User: What is the target, and where does the antibody sit on it?

Advisor: The target is a protein annotated as a glyoxalase, possibly just one domain of it. The site is a helical surface mixing charged, polar and hydrophobic side chains.

User: Here are the sequences.

Target: MREAIEELIRGLRESAVESRKEADKAFDSGDLGLSGFHKGQWHTFENTAIALEDLLSDHEEETQ

Starting antibody Fv: VH: QVHLVQSGAEVKEPGSSVTVSCKASGGNFDNLAVSWVRQAPGQGLEWMGGIIHSSGTATSAQRFQGRVTFTADESTTTVYMDLSSLRSDDTAVYYCARVFDDGGYYFGRRVLGYLDSWGQGTLVTVSS VL: EIVMTQSPATLSLSSGERATLSCRASRSVSWGVAWYQQKPGQAPRLLIYDANYLFTGFSARFAGSGSGTEFTLTISSLQSEDSAIYYCQQSYSSRGATFGQGTKVEIK

The two are predicted to dock like this:
Amino acid sequence: MREAIEELIRGLRESAVESRKEADKAFDSGDLGLSGFHKGQWHTFENTAIALEDLLSDHEEETQ
Amino acid sequence: QVHLVQSGAEVKEPGSSVTVSCKASGGNFDNLAVSWVRQAPGQGLEWMGGIIHSSGTATSAQRFQGRVTFTADESTTTVYMDLSSLRSDDTAVYYCARVFDDGGYYFGRRVLGYLDSWGQGTLVTVSS
Amino acid sequence: EIVMTQSPATLSLSSGERATLSCRASRSVSWGVAWYQQKPGQAPRLLIYDANYLFTGFSARFAGSGSGTEFTLTISSLQSEDSAIYYCQQSYSSRGATFGQGTKVEIK
């Protein structure tokens, strides 16, 4: 369970990094609508990863 | 666009309590979230916590839990910070500030964000 | 708790010079950093958010950069009105914001 959630967190953070890069690229090219879309994705992925980390931190490793 | 006006300076005895008010006016009050930050003389900034005006949902920084309370009055668009058991190292300027609503907050905890509009500050002096 | 450490404590430069201010987080905060400008007797003003987006009302002379643990605020051509204390802030932690101790920028 913990290892699977940690893998999900890693995937969310990778997606967050990708989304932030796309937001910056769109901003630099003047496409503010696309930039806003990717910024929203970045925040959502990052905030979801943070929430999952908090759950793991608040619940010590659970043995099955 | 939102303007925050704070109550006036206070001088307090050790062991007492203080209430600082922060009234919002102008602009859009939808989803108003207010954080509180203090600054001791010649020192840096310290986040204390905050409140979502409409729901009254509040969060306090851990070092102030048990001593600080945030409340809201929807009818006057005013929030309050109450700090109890005052001591001399609580002497500071206390600021209220609006949390910047750009969609970056954590699962509805909007008091956790950047601060884009600040009140003028309220000096609270705790005599030693 | 995430500790934000700023350097230098004081930066004294001539008008027109490039100022570089550093902010280090004790652990990764992604791009969750803001910079604030505070002039004497005034409340802080939001200057940069999400590491590198300039807030309205500030000149493009101000630029933010960095991610993870290392962040920089640059003032490309220092002007007299830029004399202030600058604070970085992380807003990444769900347990609350923390500020750096500040860098004072002075014009010689």

How do they meet?

Advisor: All structures and binding effects here are computed, and however plausible, none is measured. Numbering is sequential along each chain; H: and L: mark the antibody's heavy and light chains, and unprefixed residues are the target's.

CDR-H3 reaches Lys39 and the stretch from Asn47 to Ala51. In the light chain, L:Trp31 rests against Val17, Arg20 and Trp42, CDR-L2 meets residues from Arg20 to His43, and CDR-L3 extends from Arg13 across to Asp58.

User: What does H:F107T/L:Y53V do in the first round?

Advisor: The pair is strongly disfavored by the calculation. H:Phe107 packs against Asn47, Thr48 and Ala51, while L:Tyr53 hydrogen-bonds to Asp24 and leans on Phe27. The variant has no reliable pose. Shorter side chains probably cannot fill in for the rings, but the two effects cannot be separated.

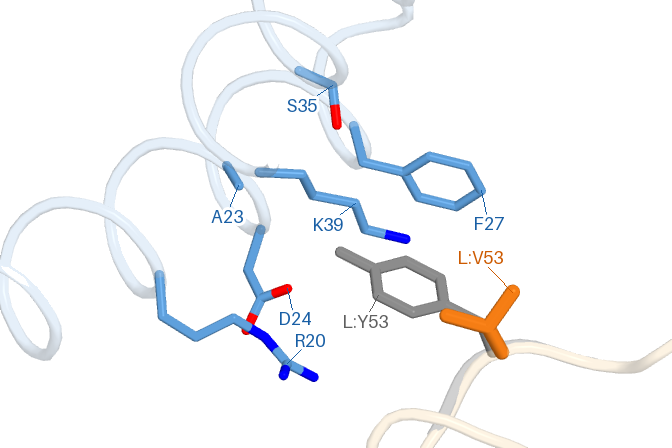
L:Y53V near Asp24 and Phe27, with the old side chain gray, the new one orange and target residues blue. These views use one predicted model apiece and draw its polar contacts as dashes; some don't hold up in repeat predictions, and the text doesn't count them.

User: And H:Y106R/L:S94E?

Advisor: Together they are predicted to destabilize the complex. H:Tyr106 covers Ile50 and L:Ser94 hydrogen-bonds to Asp54, but the variant's placement is uncertain. Glutamate beside Asp54 could be repelled, though either mutation may be responsible.

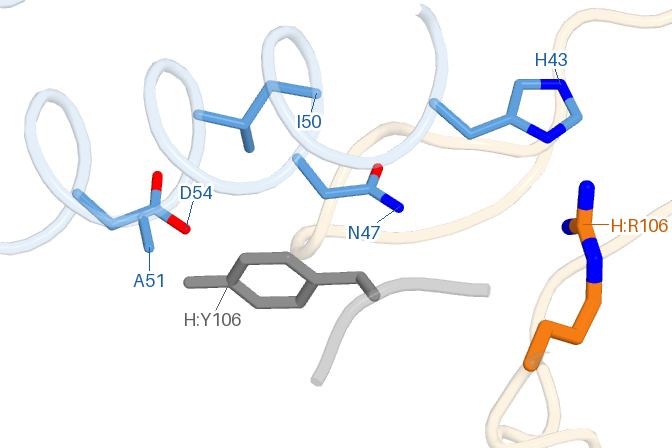
H:Y106R, laid onto the earlier design's pose, near Asn47, Ile50 and Ala51.

User: What about L:D50E, in CDR-L2?

Advisor: It is predicted to be damaging. Glutamate keeps the aspartate's backbone hydrogen bond to Arg20, salt bridge with Lys39, packing on Trp42 and hydrogen bond to His43. However, L:Tyr53 loses both Asp24 and Phe27, suggesting that the extra length disturbs the loop.

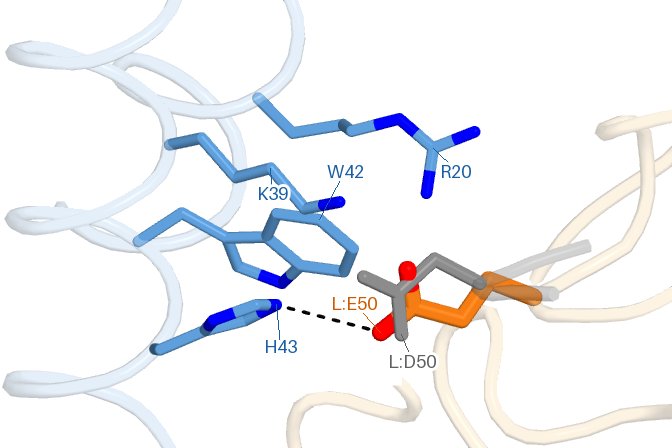
L:D50E with Arg20, Lys39, Trp42 and His43.

User: How does L:G32K fare?

Advisor: The calculation favors it, and it becomes the running best. This CDR-L1 glycine has no lasting contact, whereas lysine lies along Trp42, Glu46 and Ile50 and hydrogen-bonds to Asn47. It appears to fill unused space with a long hydrocarbon stem and a polar tip.

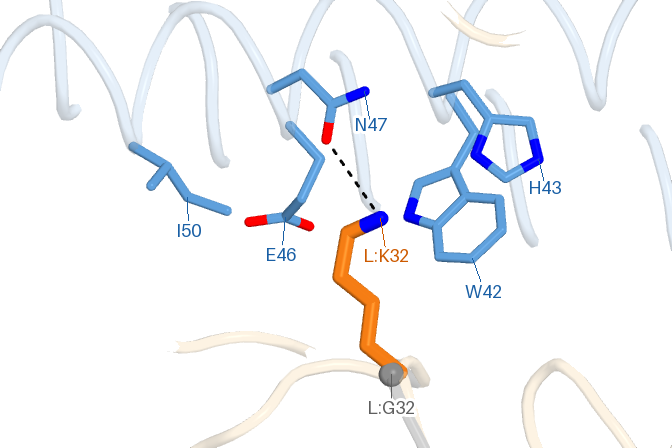
L:G32K among Trp42, Glu46, Asn47 and Ile50.

User: Next, H:G113H?

Advisor: It is predicted to be tolerated, with essentially no change. Neither glycine nor histidine at this CDR-H3 position engages the target consistently, and the mutation is not kept.

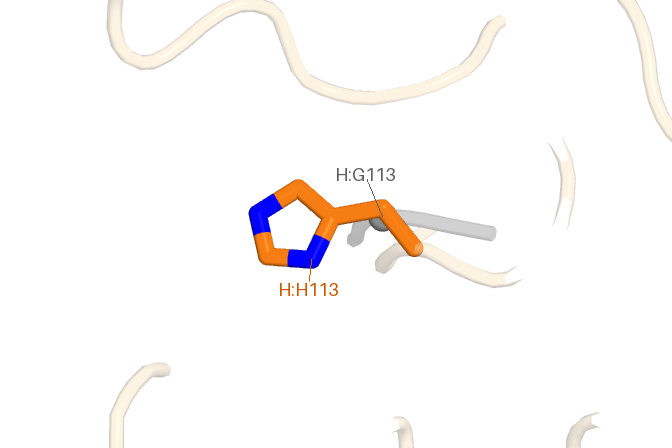
H:G113H, with no target residue close enough to draw.

User: And L:D50Y?

Advisor: A large destabilization of the complex is predicted. The aspartate sits against Lys39 and Trp42, pairing with the lysine's charge, and with tyrosine no dependable pose emerges. A bulky neutral ring may not fit there.

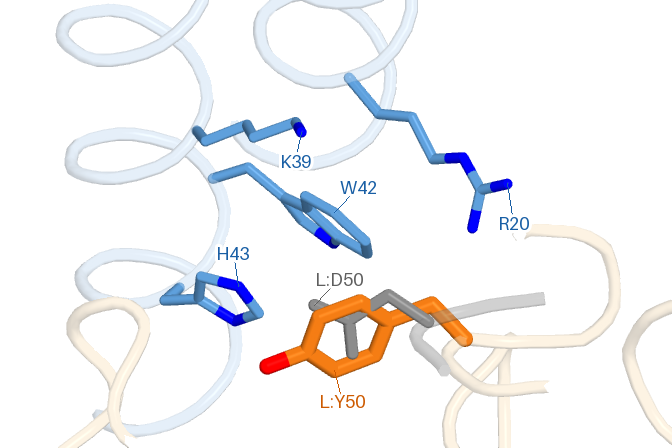
L:D50Y beside Arg20, Lys39 and Trp42.

User: What happens with L:Y92F, in CDR-L3?

Advisor: This one is disfavored by the calculation. Tyrosine hydrogen-bonds to Arg13 and packs on Ile50; phenylalanine touches Glu46 and Ile50 but lacks the hydroxyl for that bond. H:Arg109 gains contact with Asp54, while L:Tyr53 leaves Phe27.

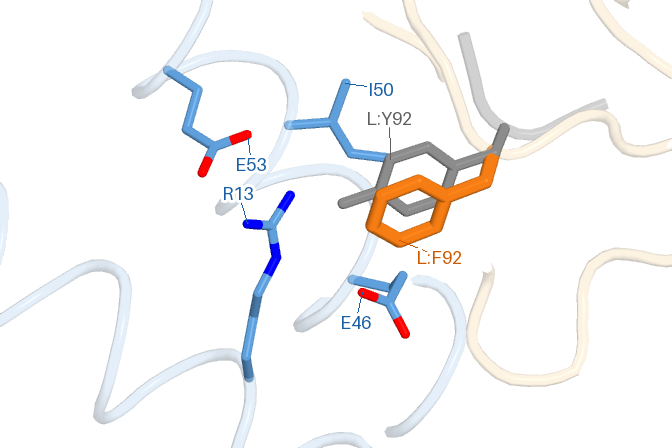
L:Y92F near Arg13, Glu46 and Ile50.

User: And L:Y92M at the same position?

Advisor: Methionine is predicted to be damaging. It too lies against Glu46 and Ile50 without bonding to Arg13, which suggests that hydrophobic contact alone cannot replace the tyrosine.

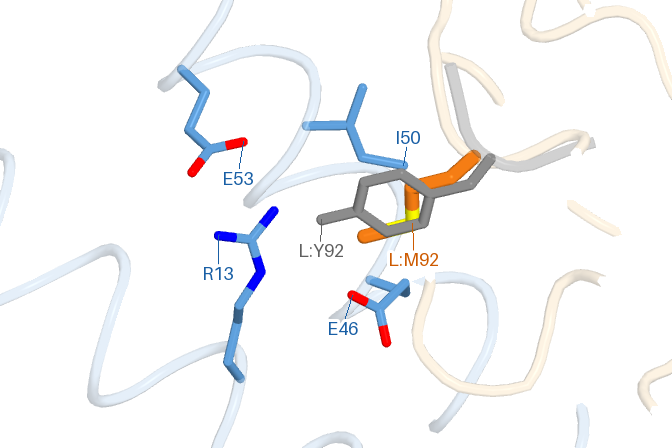
L:Y92M with Arg13, Glu46 and Ile50.

User: What does L:D50E do now that L:Lys32 is present?

Advisor: Again the calculation disfavors it. Glutamate holds Arg20, Lys39 and Trp42 and adds a hydrogen bond to His43. Elsewhere, L:Tyr92 bonds to Glu53 and L:Arg95 pairs with Asp58, but H:Phe107 loses Asn47 and L:Tyr53 again loses Phe27. That recurring loss may be the cost of the longer side chain.

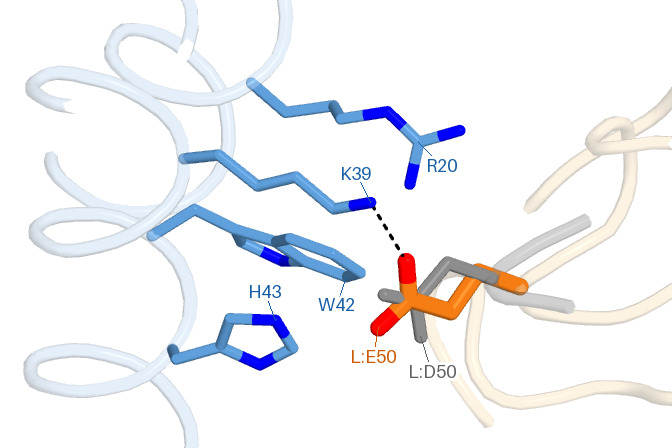
L:D50E in the L:Lys32 background, near Arg20, Lys39, Trp42 and His43.

User: How about its neighbor, L:A51I?

Advisor: It is predicted to be severely damaging. Alanine only grazes Arg20, and the isoleucine variant cannot be placed with confidence. The contacts explain little, though a branched side chain could crowd the loop.

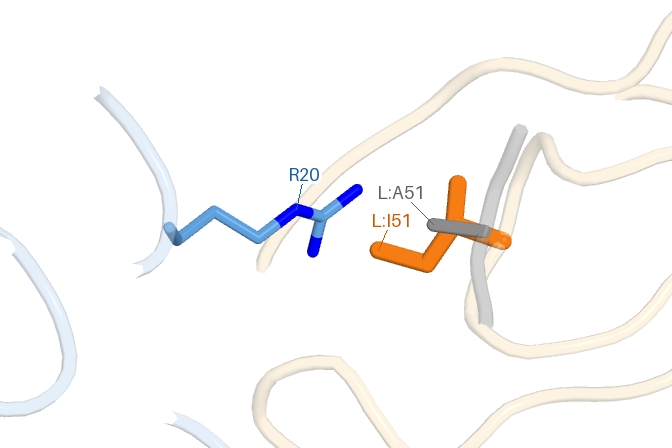
L:A51I next to Arg20.

User: And L:D50S/L:Y92L?

Advisor: The calculation heavily disfavors the combination. Serine cannot make the aspartate's salt bridge with Lys39, and leucine cannot make the tyrosine's hydrogen bond to Arg13. No trustworthy pose results, and each mutation's share is unknown.

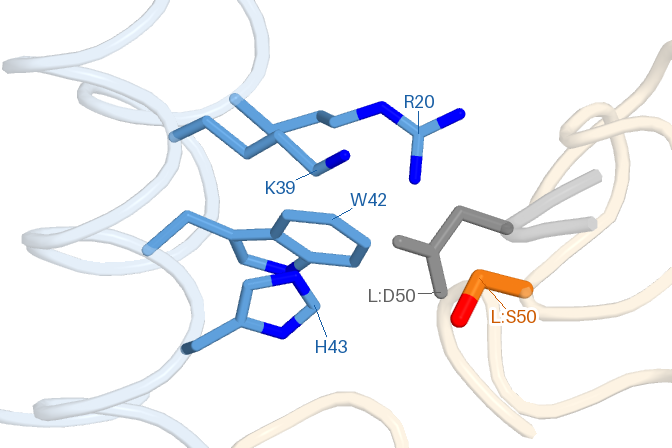
L:D50S near Arg20, Lys39 and Trp42.

User: What comes of L:S30Y, in CDR-L1?

Advisor: It is predicted to destabilize the complex. Serine hydrogen-bonds to Glu46, whereas tyrosine bonds to and packs against Arg13. L:Tyr92 gains Glu53 and L:Arg95 gains Asp58, but L:Tyr53 comes away from Phe27. The new contacts apparently do not repay the lost ones.

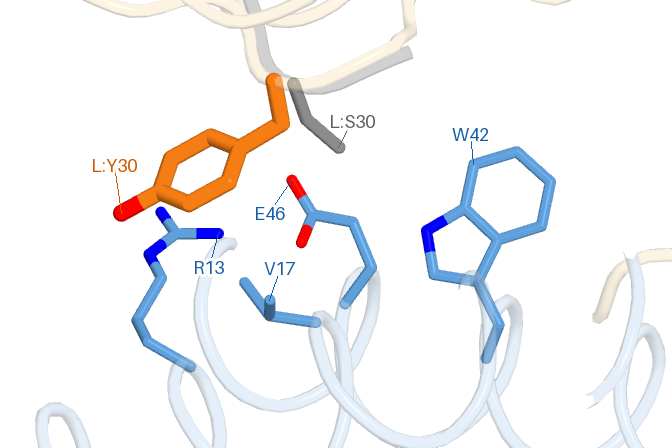
L:S30Y near Arg13, Val17 and Glu46.

User: What about H:R110L/L:Y92D?

Advisor: The pair is disfavored by the calculation. Position H:110 has no stable contact before or after. L:Asp92 forms a salt bridge with Arg13 but gives up Ile50 and sits near the like-charged Glu46. CDR-H3 also swaps contacts around Asn47, and L:Tyr53 loses Phe27. Repulsion is a plausible cause, though neither mutation is tested alone.

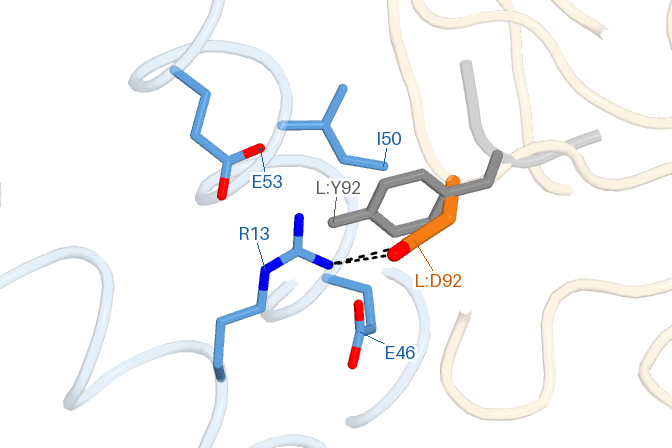
L:Y92D with Arg13, Glu46 and Ile50.

User: And L:N52K, in CDR-L2?

Advisor: It is predicted to stabilize the complex and becomes the running best, alongside L:G32K. Asparagine hydrogen-bonds to Arg20; lysine instead runs along Asp24 and Phe27 to form a salt bridge with Asp28. Its reach and charge seem to suit this acidic patch. L:Tyr53 gains packing on Arg20, while L:Asp50 loses its salt bridge with Lys39, so that bridge looks dispensable.

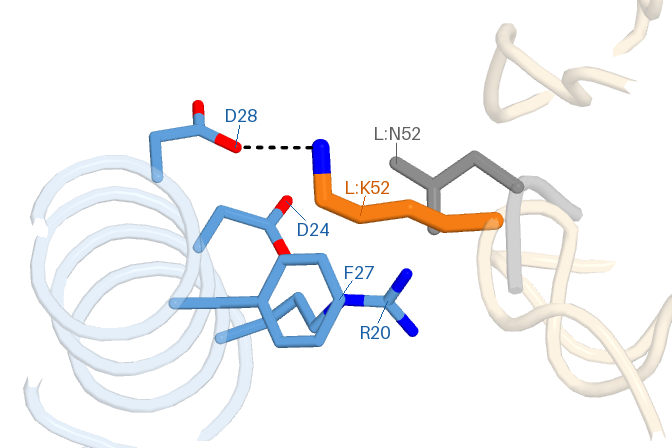
L:N52K near Arg20, Asp24, Phe27 and Asp28.

User: How does L:Y49K/L:S94R compare?

Advisor: It is predicted to be advantageous, and both mutations join the running best. The framework residue L:Tyr49 just brushes Lys39, and lysine there has no lasting contact. L:Ser94 hydrogen-bonds to Asp54, whereas arginine packs on it, bonds to its backbone and forms a salt bridge with Asp58.

Elsewhere, H:Arg110 pairs with Asp54, H:Asp101 bonds to Asn47 and L:Tyr92 to Glu53, while L:Lys32 loses Trp42 and L:Asp50 loses His43. Positive charge suits these aspartates, but the gain cannot be assigned to either mutation alone.

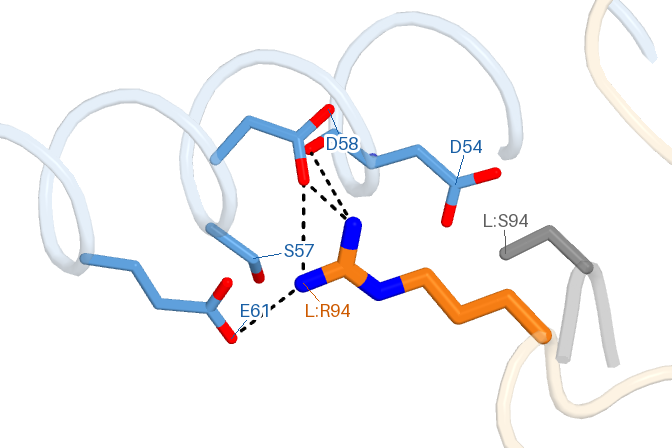
L:S94R near Asp54, Ser57 and Asp58.

User: Which design is best overall?

Advisor: The one carrying L:G32K/L:Y49K/L:N52K/L:S94R. The calculation favors it over the start by a wide margin, and its modelled interface is confident.

Final sequences: VH: QVHLVQSGAEVKEPGSSVTVSCKASGGNFDNLAVSWVRQAPGQGLEWMGGIIHSSGTATSAQRFQGRVTFTADESTTTVYMDLSSLRSDDTAVYYCARVFDDGGYYFGRRVLGYLDSWGQGTLVTVSS VL: EIVMTQSPATLSLSSGERATLSCRASRSVSWKVAWYQQKPGQAPRLLIKDAKYLFTGFSARFAGSGSGTEFTLTISSLQSEDSAIYYCQQSYSRRGATFGQGTKVEIK

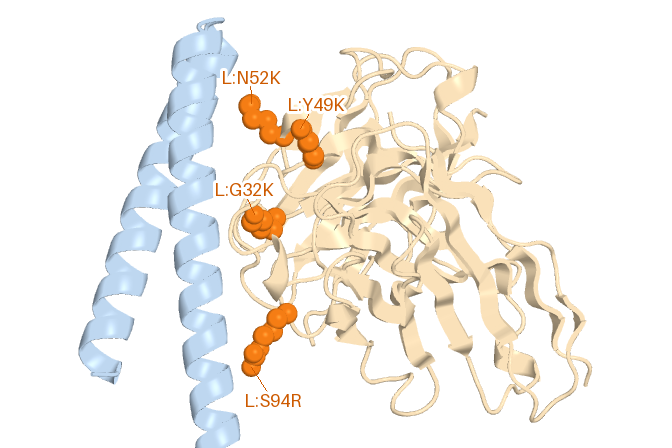
The final complex, with the target pale blue, the binder pale orange and side chains that differ from the start as orange spheres.

User: So what does this target want from a binder?

Advisor: The predictions favor long, positive side chains near its acidic residues: lysine at L:32 passing Glu46 to reach Asn47, lysine at L:52 toward Asp28 and, on evidence from a paired mutation, arginine at L:94 toward Asp54 and Asp58.

They favor keeping tyrosine at L:92, for its bond to Arg13 and packing on Ile50, serine at L:30 for Glu46, and the compact L:Asp50 and L:Ala51. L:Trp31 on Val17, Arg20 and Trp42, and L:Tyr53 on Asp24 and Phe27, supply aromatic contact, though neither is mutated alone. CDR-H3 covers His43, Asn47, Thr48, Ile50 and Asp54.

The predictions argue against enlarging L:30, L:50 or L:51, against purely hydrophobic residues at L:92 and, more tentatively, against acidic side chains beside Glu46 or Asp54.